This site on a bacterial NUDIX hydrolase poses an awkward chemical problem. Much of it consists of proline-rich loops, whose rings offer nonpolar surface but no backbone NH for hydrogen bonding, and around them lie both acidic and basic side chains. A binder has to reconcile these surfaces.

Target sequence: MSSESAFCPSCDGQIPPWRVTADAIVELRDKHGSNLGIVLIERLNPPPGWAIPGGFLDPGEDLEDCARREALEETGLSVELSGLLGVYSAPGRDPRGLTVTAVYVATATGEPVAMDDAKSVMIVDPAKPPTPMAFDHDLILEHYRSWKRGQRDLGDLVGAKSAP

Starting design, a 73-residue minibinder: GKYYEDDDGEVRPSDELFKEYLLNMIPTSLKRNGEKSYSLDEAVKLYKPYFDSEAELKRRLREVFKEYGLELV

Here is the predicted structure of the unmutated complex.
Amino acid sequence: MSSESAFCPSCDGQIPPWRVTADAIVELRDKHGSNLGIVLIERLNPPPGWAIPGGFLDPGEDLEDCARREALEETGLSVELSGLLGVYSAPGRDPRGLTVTAVYVATATGEPVAMDDAKSVMIVDPAKPPTPMAFDHDLILEHYRSWKRGQRDLGDLVGAKSAP
Amino acid sequence: GKYYEDDDGEVRPSDELFKEYLLNMIPTSLKRNGEKSYSLDEAVKLYKPYFDSEAELKRRLREVFKEYGLELV
């Protein structure tokens, strides 16, 4: 049996396939539009810790659909994406293997409920994230805070809804 | 290499690579947040299922925290 998960006959590859995920930093709003904080989930599966809702891209969807689907599955919230915060691909960011993630900012209303692969859910002040954050999500939240302070811009959405 | 495919076809890091990731998880978060200490008991509670023994886990946690200049309390 081959020890490789992704096999390229021409390169005789020992390189595992990269997997792609999408995450959504969900800003929760009350009925008056006031920001209640961001929604984080406590991971049920390894690695343990707190995380931005998200998960692996499935066949047949794009990254924006993936981010919406994962937020709904893990928190029960139907989110509206605001834009792309960034793409994160640092080696070793994901202990499960080689991953690249697209991280979006999103908004939602309602009450989050831990579902699916989330052990629990929490509304947090993004200036005081819980310890530990899984993956490189502490860095991602630092970049989110920079955006909130006007020090970064969001990238445009590119799905079917991105053009006016 | 550092990755292998298990019997179910899932790509996984080596056991040691995964343990190294876990040991650095809390220190990395603390440094990013400007914090200097973390509870040893809480760290052990969080990671115990992934290590061969609690004694091994405590020893490695103390070593990594010392390398980062952080305290286990």
């Amino acid at each position: 049996m081959s020890s490789e998960s992704a096999f390229c006959p021409s390169c005789d590859g020992q390189i595992p396939p990269w997997r792609v995920t999408a995450d959504a930093i969900v800003e929760l709003r009350d009925k008056h539009g006031s920001n209640l904080g961001i929604v984080l989930i406590e991971r049920l599966n390894p690695p343990p810790g707190w995380a931005i809702p998200g998960g692996f891209l499935d066949p047949g969807e794009d990254l924006e659909d993936c981010a919406r689907r994962e937020a709904l599955e893990e928190t029960g919230l139907s989110v509206e994406l605001s834009g792309l915060l960034g793409v994160y691909s640092a080696p070793g960011r994901d202990p499960r293997g080689l991953t690249v993630t697209a991280v979006y900012v999103a908004t939602a209303t309602g009450e989050p409920v831990a579902m699916d692969d989330a052990k629990s859910v929490m509304i947090v002040d993004p200036a005081k994230p819980p310890t530990p954050m899984a993956f490189d999500h502490d860095l991602i939240l630092e970049h989110y805070r920079s955006w909130k302070r006007g020090q970064r811009d969001l990238g445009d959405l590119v799905g079917a809804k991105s053009a006016p | 290499g550092k990755y292998y495919e298990d019997d179910d076809g899932e790509v996984r890091p080596s056991d040691e690579l995964f343990k190294e990731y876990l040991l650095n998880m809390i220190p990395t978060s603390l440094k990013r947040n400007g914090e200097k200490s973390y509870s040893l008991d809480e760290a052990v509670k969080l990671y115990k299922p992934y290590f061969d023994s609690e004694a091994e886990l405590k020893r490695r946690l103390r070593e990594v925290f010392k390398e980062y200049g952080l305290e286990l309390v």

All structures and outcomes here come from computational prediction, and none has been confirmed by experiment.

## Round 1: binder position 3

Q: After p.Tyr3Trp, does the binder bind the target more or less avidly?

A: Apparently neither; predicted binding looks unchanged. Either ring, on the binder's first strand, rests against target Gly97 and Leu98, so the larger one seems to add little, although binder Phe18 now reaches target Pro47. The starting design remains the running best.

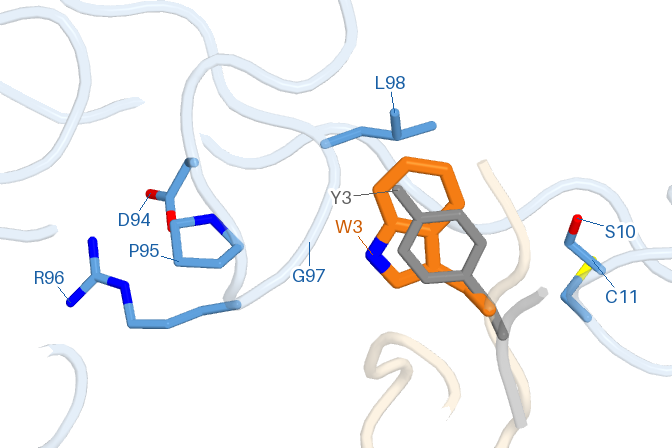
Replacement p.Tyr3Trp near target Gly97 and Leu98, with the old side chain gray, the new one orange and target residues blue. Each close-up shows one of several predicted models, with close polar atoms joined by dashes; only those that persist from model to model count as bonds in the text.

## Round 2: binder position 38

Q: Does p.Tyr38Phe weaken the interaction with the target?

A: No, the modelled interaction is essentially unaffected. Both rings lie against target Thr131 from the binder's third strand, suggesting that the hydroxyl contributes little. Tyr38 stays.

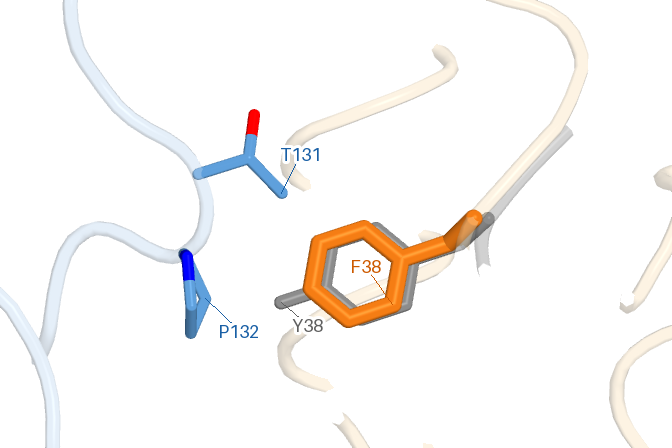
Replacement p.Tyr38Phe beside target Thr131 and Pro132.

## Round 3: binder positions 32 and 50

Q: Is binding lost with p.Arg32Tyr + p.Tyr50Ile?

A: Yes, predicted binding declines steeply. Arg32, on the binder's first helix, forms salt bridges with target Asp138 and Glu142 and touches Leu139. Binder Tyr50, on the second helix, covers target Pro46 and Pro48. The variant gives up a charge and a ring together and cannot be placed reliably, so this round cannot apportion the loss. Neither replacement is kept.

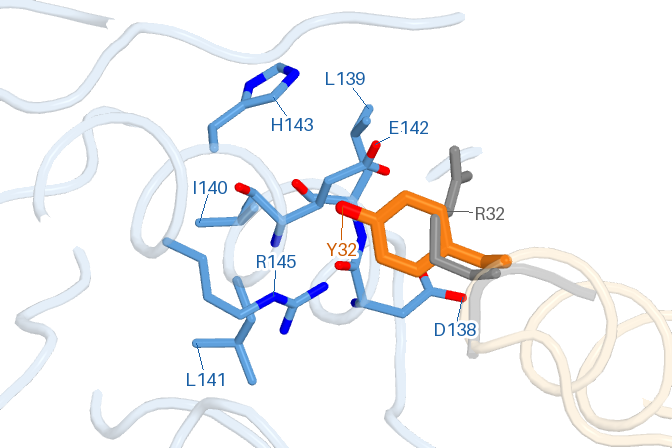
Replacement p.Arg32Tyr, laid onto the earlier pose, near target Asp138, Leu139 and Glu142.

## Round 4: binder position 29

Q: Does p.Ser29Trp undermine what the running best already does well?

A: Yes, it is predicted to undermine it. From the first helix, binder Ser29 nestles against target Thr131 and Pro132 and hydrogen-bonds to the Met133 backbone. The variant has no trustworthy pose, but a bulky indole plausibly cannot fit so close to the target's main chain. Ser29 stays.

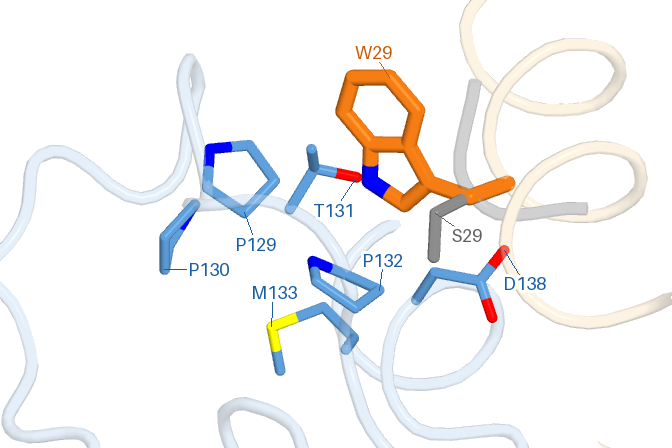
Replacement p.Ser29Trp near target Thr131, Pro132 and Met133.

## Round 5: binder positions 1 and 17

Q: What is the predicted consequence of p.Gly1Gln + p.Leu17Asp for target engagement?

A: Probably stronger engagement. Neither the binder's N-terminal residue nor position 17 in its first helix holds a steady target contact, before or after. The pose shifts, however, bringing binder Phe18 against target Pro46 and Pro47, and binder Leu22 against target Pro48. Better coverage of the prolines may explain the gain, though neither replacement can be credited alone. Both enter the running best.

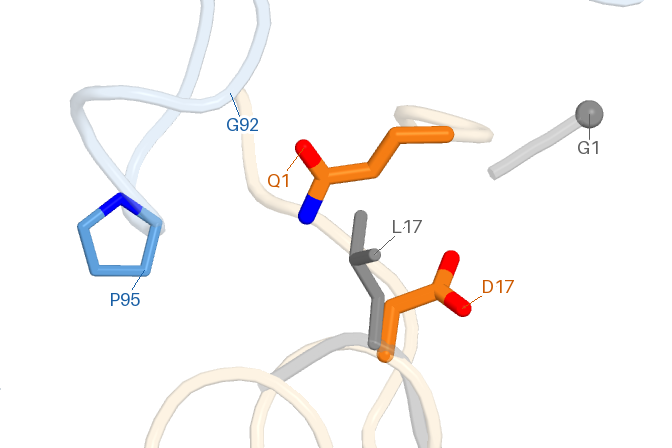
Replacements p.Gly1Gln + p.Leu17Asp, with the old binder laid onto the new pose, near target Gly92 and Pro95.

## Round 6: binder position 14

Q: Does p.Ser14Val compromise recognition of the target?

A: No, predicted recognition improves. This binder loop position has no stable target contact as serine or valine, yet the pose moves again. The proline contacts gained in round 5 disappear. Instead, binder Tyr4 meets target Pro46, and binder Asp7 gains a salt bridge to target Arg43 and a hydrogen bond to Asn45. The benefit therefore seems indirect. Val14 joins the running best.

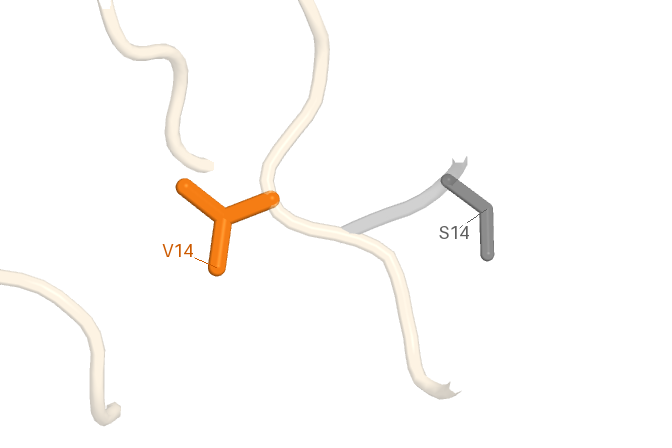
Replacement p.Ser14Val, with the old binder laid onto the new pose and no target residue close enough to draw.

## Round 7: binder positions 21 and 30

Q: After p.Tyr21Phe + p.Leu30Ala, is binding more or less avid?

A: Neither, it seems; computed binding holds level. Both positions lie on the binder's first helix. Tyr21 touches target Pro47 and Pro95 and hydrogen-bonds to the Phe135 backbone, whereas Phe21 lacks that bond and sits against Arg93, Pro95 and Phe135. Ala30 only grazes target Thr131, which Leu30 contacts properly. New contacts may compensate, including a hydrogen bond from binder Tyr38 to the Thr131 backbone. The pair is not adopted.

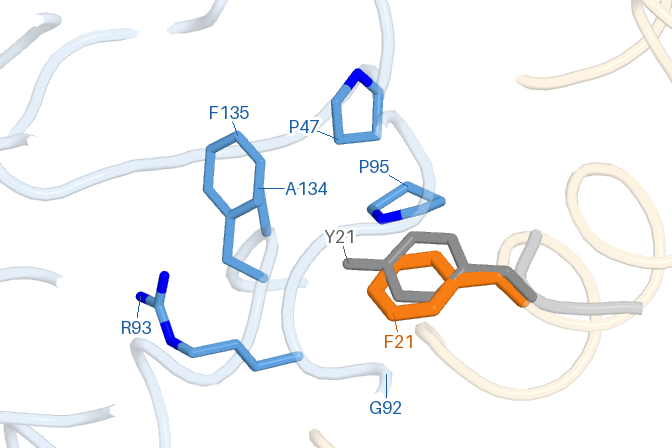
Replacement p.Tyr21Phe among target Pro47, Arg93, Pro95 and Phe135.

## Round 8: binder position 17

Q: Does p.Asp17Glu weaken the interaction?

A: No, it is predicted to stay much the same. Glutamate lengthens this helical side chain while preserving its charge, and neither acid makes lasting contact with the target. Asp17 remains.

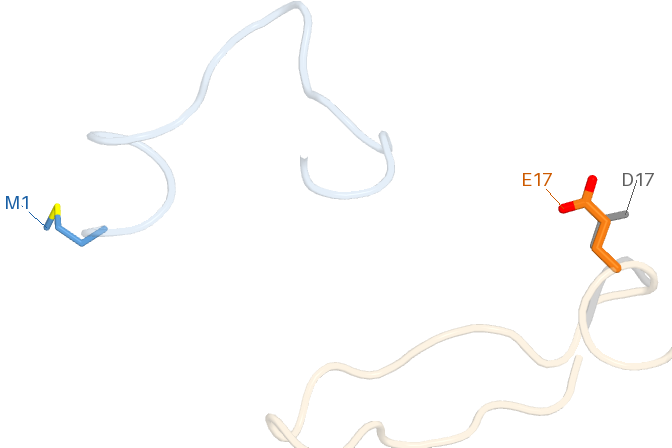
Replacement p.Asp17Glu with target Met1.

## Round 9: binder position 33

Q: Is binding lost with p.Asn33Val?

A: No, it is preserved in the model. Binder Asn33, late in the first helix, touches target Pro129 and hydrogen-bonds to Thr131. Valine keeps only the proline contact, so the bond appears dispensable. The running best retains Asn33.

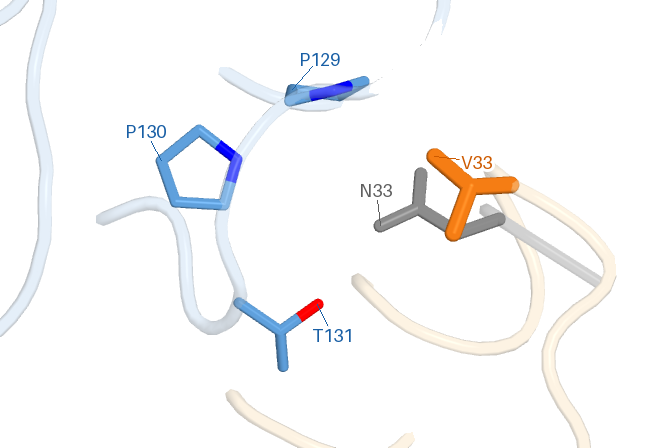
Replacement p.Asn33Val beside target Pro129, Pro130 and Thr131.

## Round 10: binder positions 8 and 21

Q: Does p.Asp8Phe + p.Tyr21Phe undermine the strengths of the running best?

A: Yes, the prediction is worse. Binder Asp8, in a loop, forms a salt bridge with target Arg19 and touches Phe56; phenylalanine contacts both but cannot pair charges. Binder Phe21 again loses the bond to the target's Phe135 backbone, and binder Arg12 no longer rests against target Arg96. Since Phe21 is tolerated in round 7, suspicion falls on losing Asp8, although no variant isolates it. Both replacements are dropped.

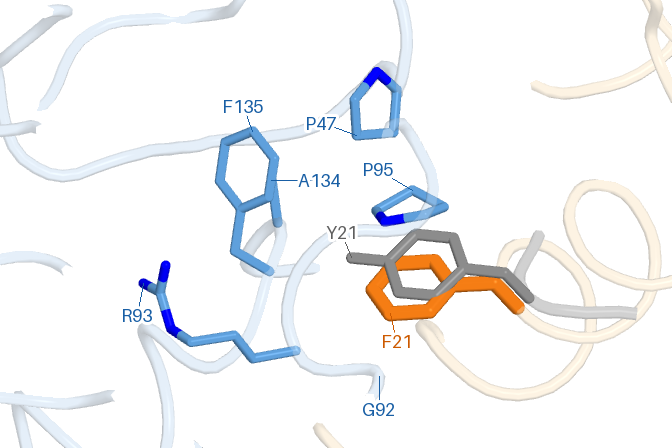
Replacement p.Tyr21Phe near target Arg93, Pro95 and Phe135.

## Round 11: binder positions 4 and 26

Q: What should p.Tyr4Phe + p.Ile26Ala do to target engagement?

A: Engagement is expected to be much weaker. Binder Tyr4, on the first strand, leans on target Pro46, while binder Ile26, on the first helix, meets target Pro132. No dependable pose emerges for the variant. Shrinking isoleucine could leave a nonpolar gap, but the missing tyrosine hydroxyl may also matter. The running best is unchanged.

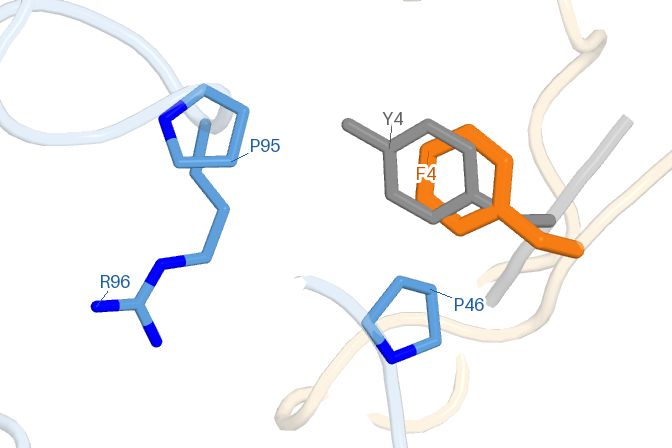
Replacement p.Tyr4Phe near target Pro46, Pro95 and Arg96.

## Round 12: binder positions 30 and 35

Q: Does p.Leu30Phe + p.Glu35Arg compromise recognition?

A: Yes, predicted recognition suffers badly. Binder Phe30 still touches target Thr131, and Arg35, in the following loop, hydrogen-bonds to it as Glu35 does. Other binder contacts vanish: Met25 with target Pro47, Ser29 with Thr131, and Asn33 with Pro129. Added bulk or reversed charge may unseat the helix, but their effects cannot be separated. Neither is carried forward.

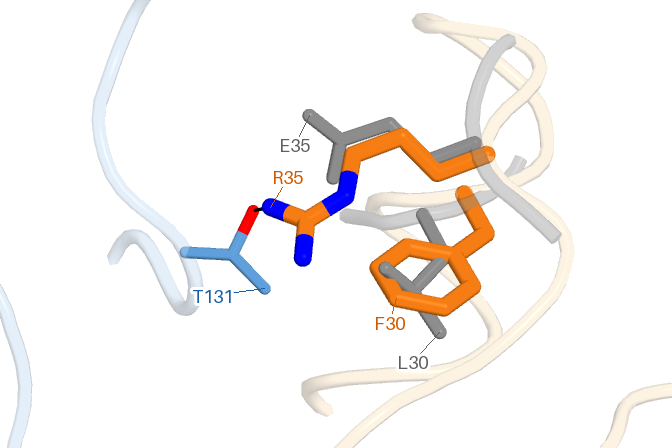
Replacements p.Leu30Phe + p.Glu35Arg around target Thr131.

## Round 13: binder positions 29 and 32

Q: After p.Ser29Asn + p.Arg32Tyr, does the binder hold the target more or less avidly?

A: Apparently neither, by prediction. Binder Asn29 keeps the bond to the target's Met133 backbone and adds hydrogen bonding to Asp138. Binder Tyr32 lies along target Asp138, Leu139 and Glu142 without arginine's salt bridges. Meanwhile, binder Met25 leaves target Pro47 and binder Leu30 leaves target Thr131. Gains and losses may cancel, and the running best stands.

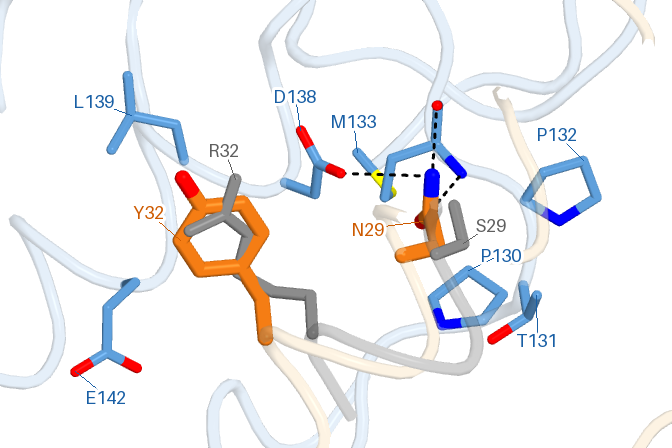
Replacements p.Ser29Asn + p.Arg32Tyr near target Met133, Asp138, Leu139 and Glu142.

## Round 14: binder positions 7 and 22

Q: Does p.Asp7Phe + p.Leu22Tyr weaken the interaction?

A: Yes, the modelled interaction weakens greatly. From its loop, binder Asp7 pairs with target Arg43 and Arg96 and hydrogen-bonds to Asn45, despite the like charge of nearby Asp117. Binder Leu22, on the first helix, just brushes target Pro47 and Pro48. The variant's placement is uncertain; losing the carboxylate or crowding the prolines could each be responsible. Both are discarded.

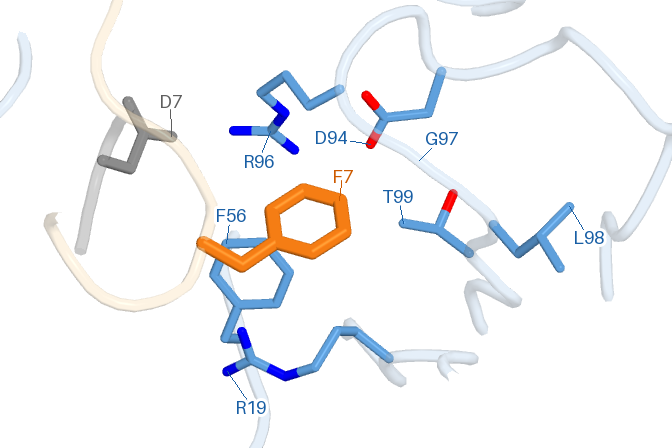
Replacement p.Asp7Phe, laid onto the earlier pose, near target Arg19, Phe56 and Arg96.

## Round 15: binder position 38

Q: Is binding lost with p.Tyr38Phe in the current running best?

A: No, predicted binding is maintained. The ring still meets target Thr131, and although binder Arg32 sits less closely against target Glu142, the hydroxyl again seems optional. Tyr38 stays.

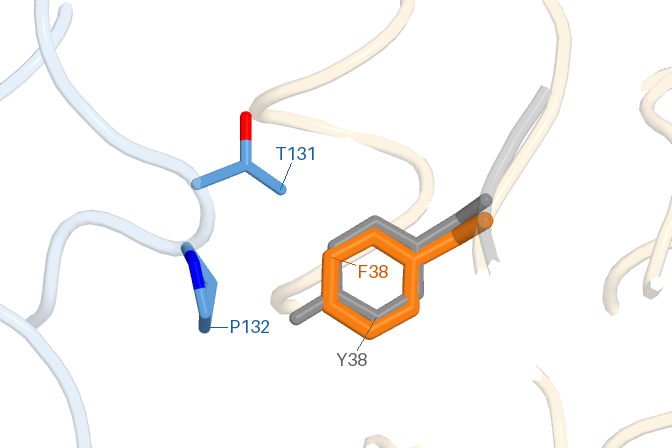
Replacement p.Tyr38Phe next to target Thr131 and Pro132.

## Round 16: binder position 32

Q: Does p.Arg32Tyr alone undermine what the running best does well?

A: No, it is predicted to build on it. Binder Tyr32 surrenders the salt bridges but keeps contact with target Asp138, Leu139 and Glu142, while binder Ser29 gains a hydrogen bond to Asp138. A ring may cover this helical surface better than flexible arginine, whose exposed salt bridges compete with water. By comparison, Asn29 seems to cancel this benefit in round 13, and p.Tyr50Ile becomes the likelier culprit in round 3, though that background differs. Tyr32 is kept.

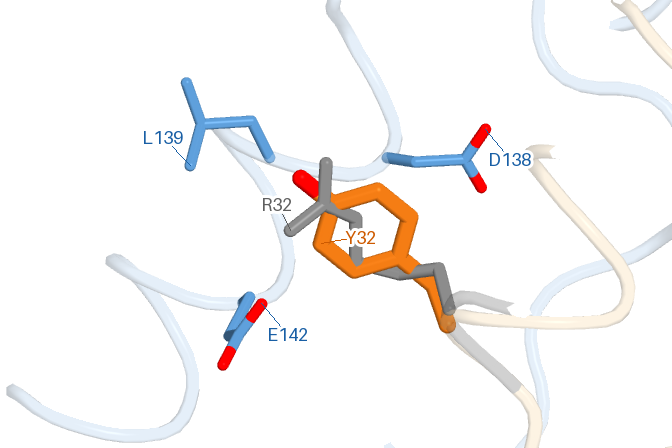
Replacement p.Arg32Tyr against target Asp138, Leu139 and Glu142.

## What the target wants

The overall best design carries p.Gly1Gln + p.Ser14Val + p.Leu17Asp + p.Arg32Tyr. It is predicted to be far better than the start, with a confidently modelled interface.

Final sequence: QKYYEDDDGEVRPVDEDFKEYLLNMIPTSLKYNGEKSYSLDEAVKLYKPYFDSEAELKRRLREVFKEYGLELV

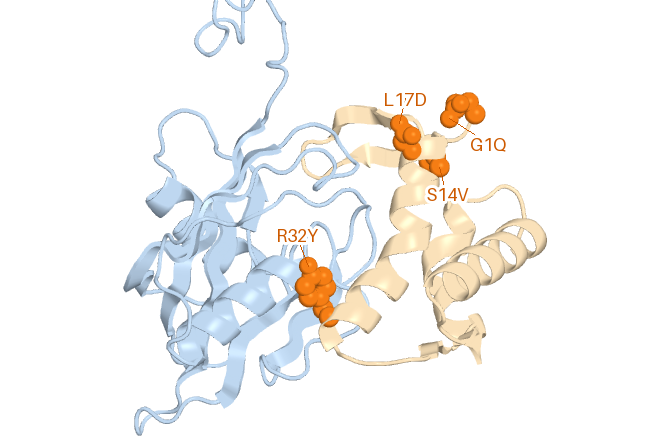
The final complex, with the target pale blue, the binder pale orange and side chains that differ from the start as orange spheres.

The predictions favor aromatic and aliphatic cover for the target's prolines: binder Tyr4, Leu22, Leu46, Tyr47 and Tyr50 over Pro46 to Pro48, Phe18 and Tyr21 over Pro95, and Met25 and Ile26 over Pro132. They favor small, polar serine at binder position 29, beside the target's Met133 backbone, and tyrosine over arginine at 32. Acids at binder positions 7 and 8 appear to suit target Arg43, Arg96 and Arg19. Positions without steady contact also matter, apparently by adjusting the pose.

The models tolerate tryptophan at binder position 3, glutamate at 17, valine at 33 and phenylalanine at 38. They argue against tryptophan at 29. On the evidence of paired replacements only, they also discourage exchanging the loop acids for aromatics, shrinking Ile26, removing the Tyr50 ring, and combining Phe30 with Arg35.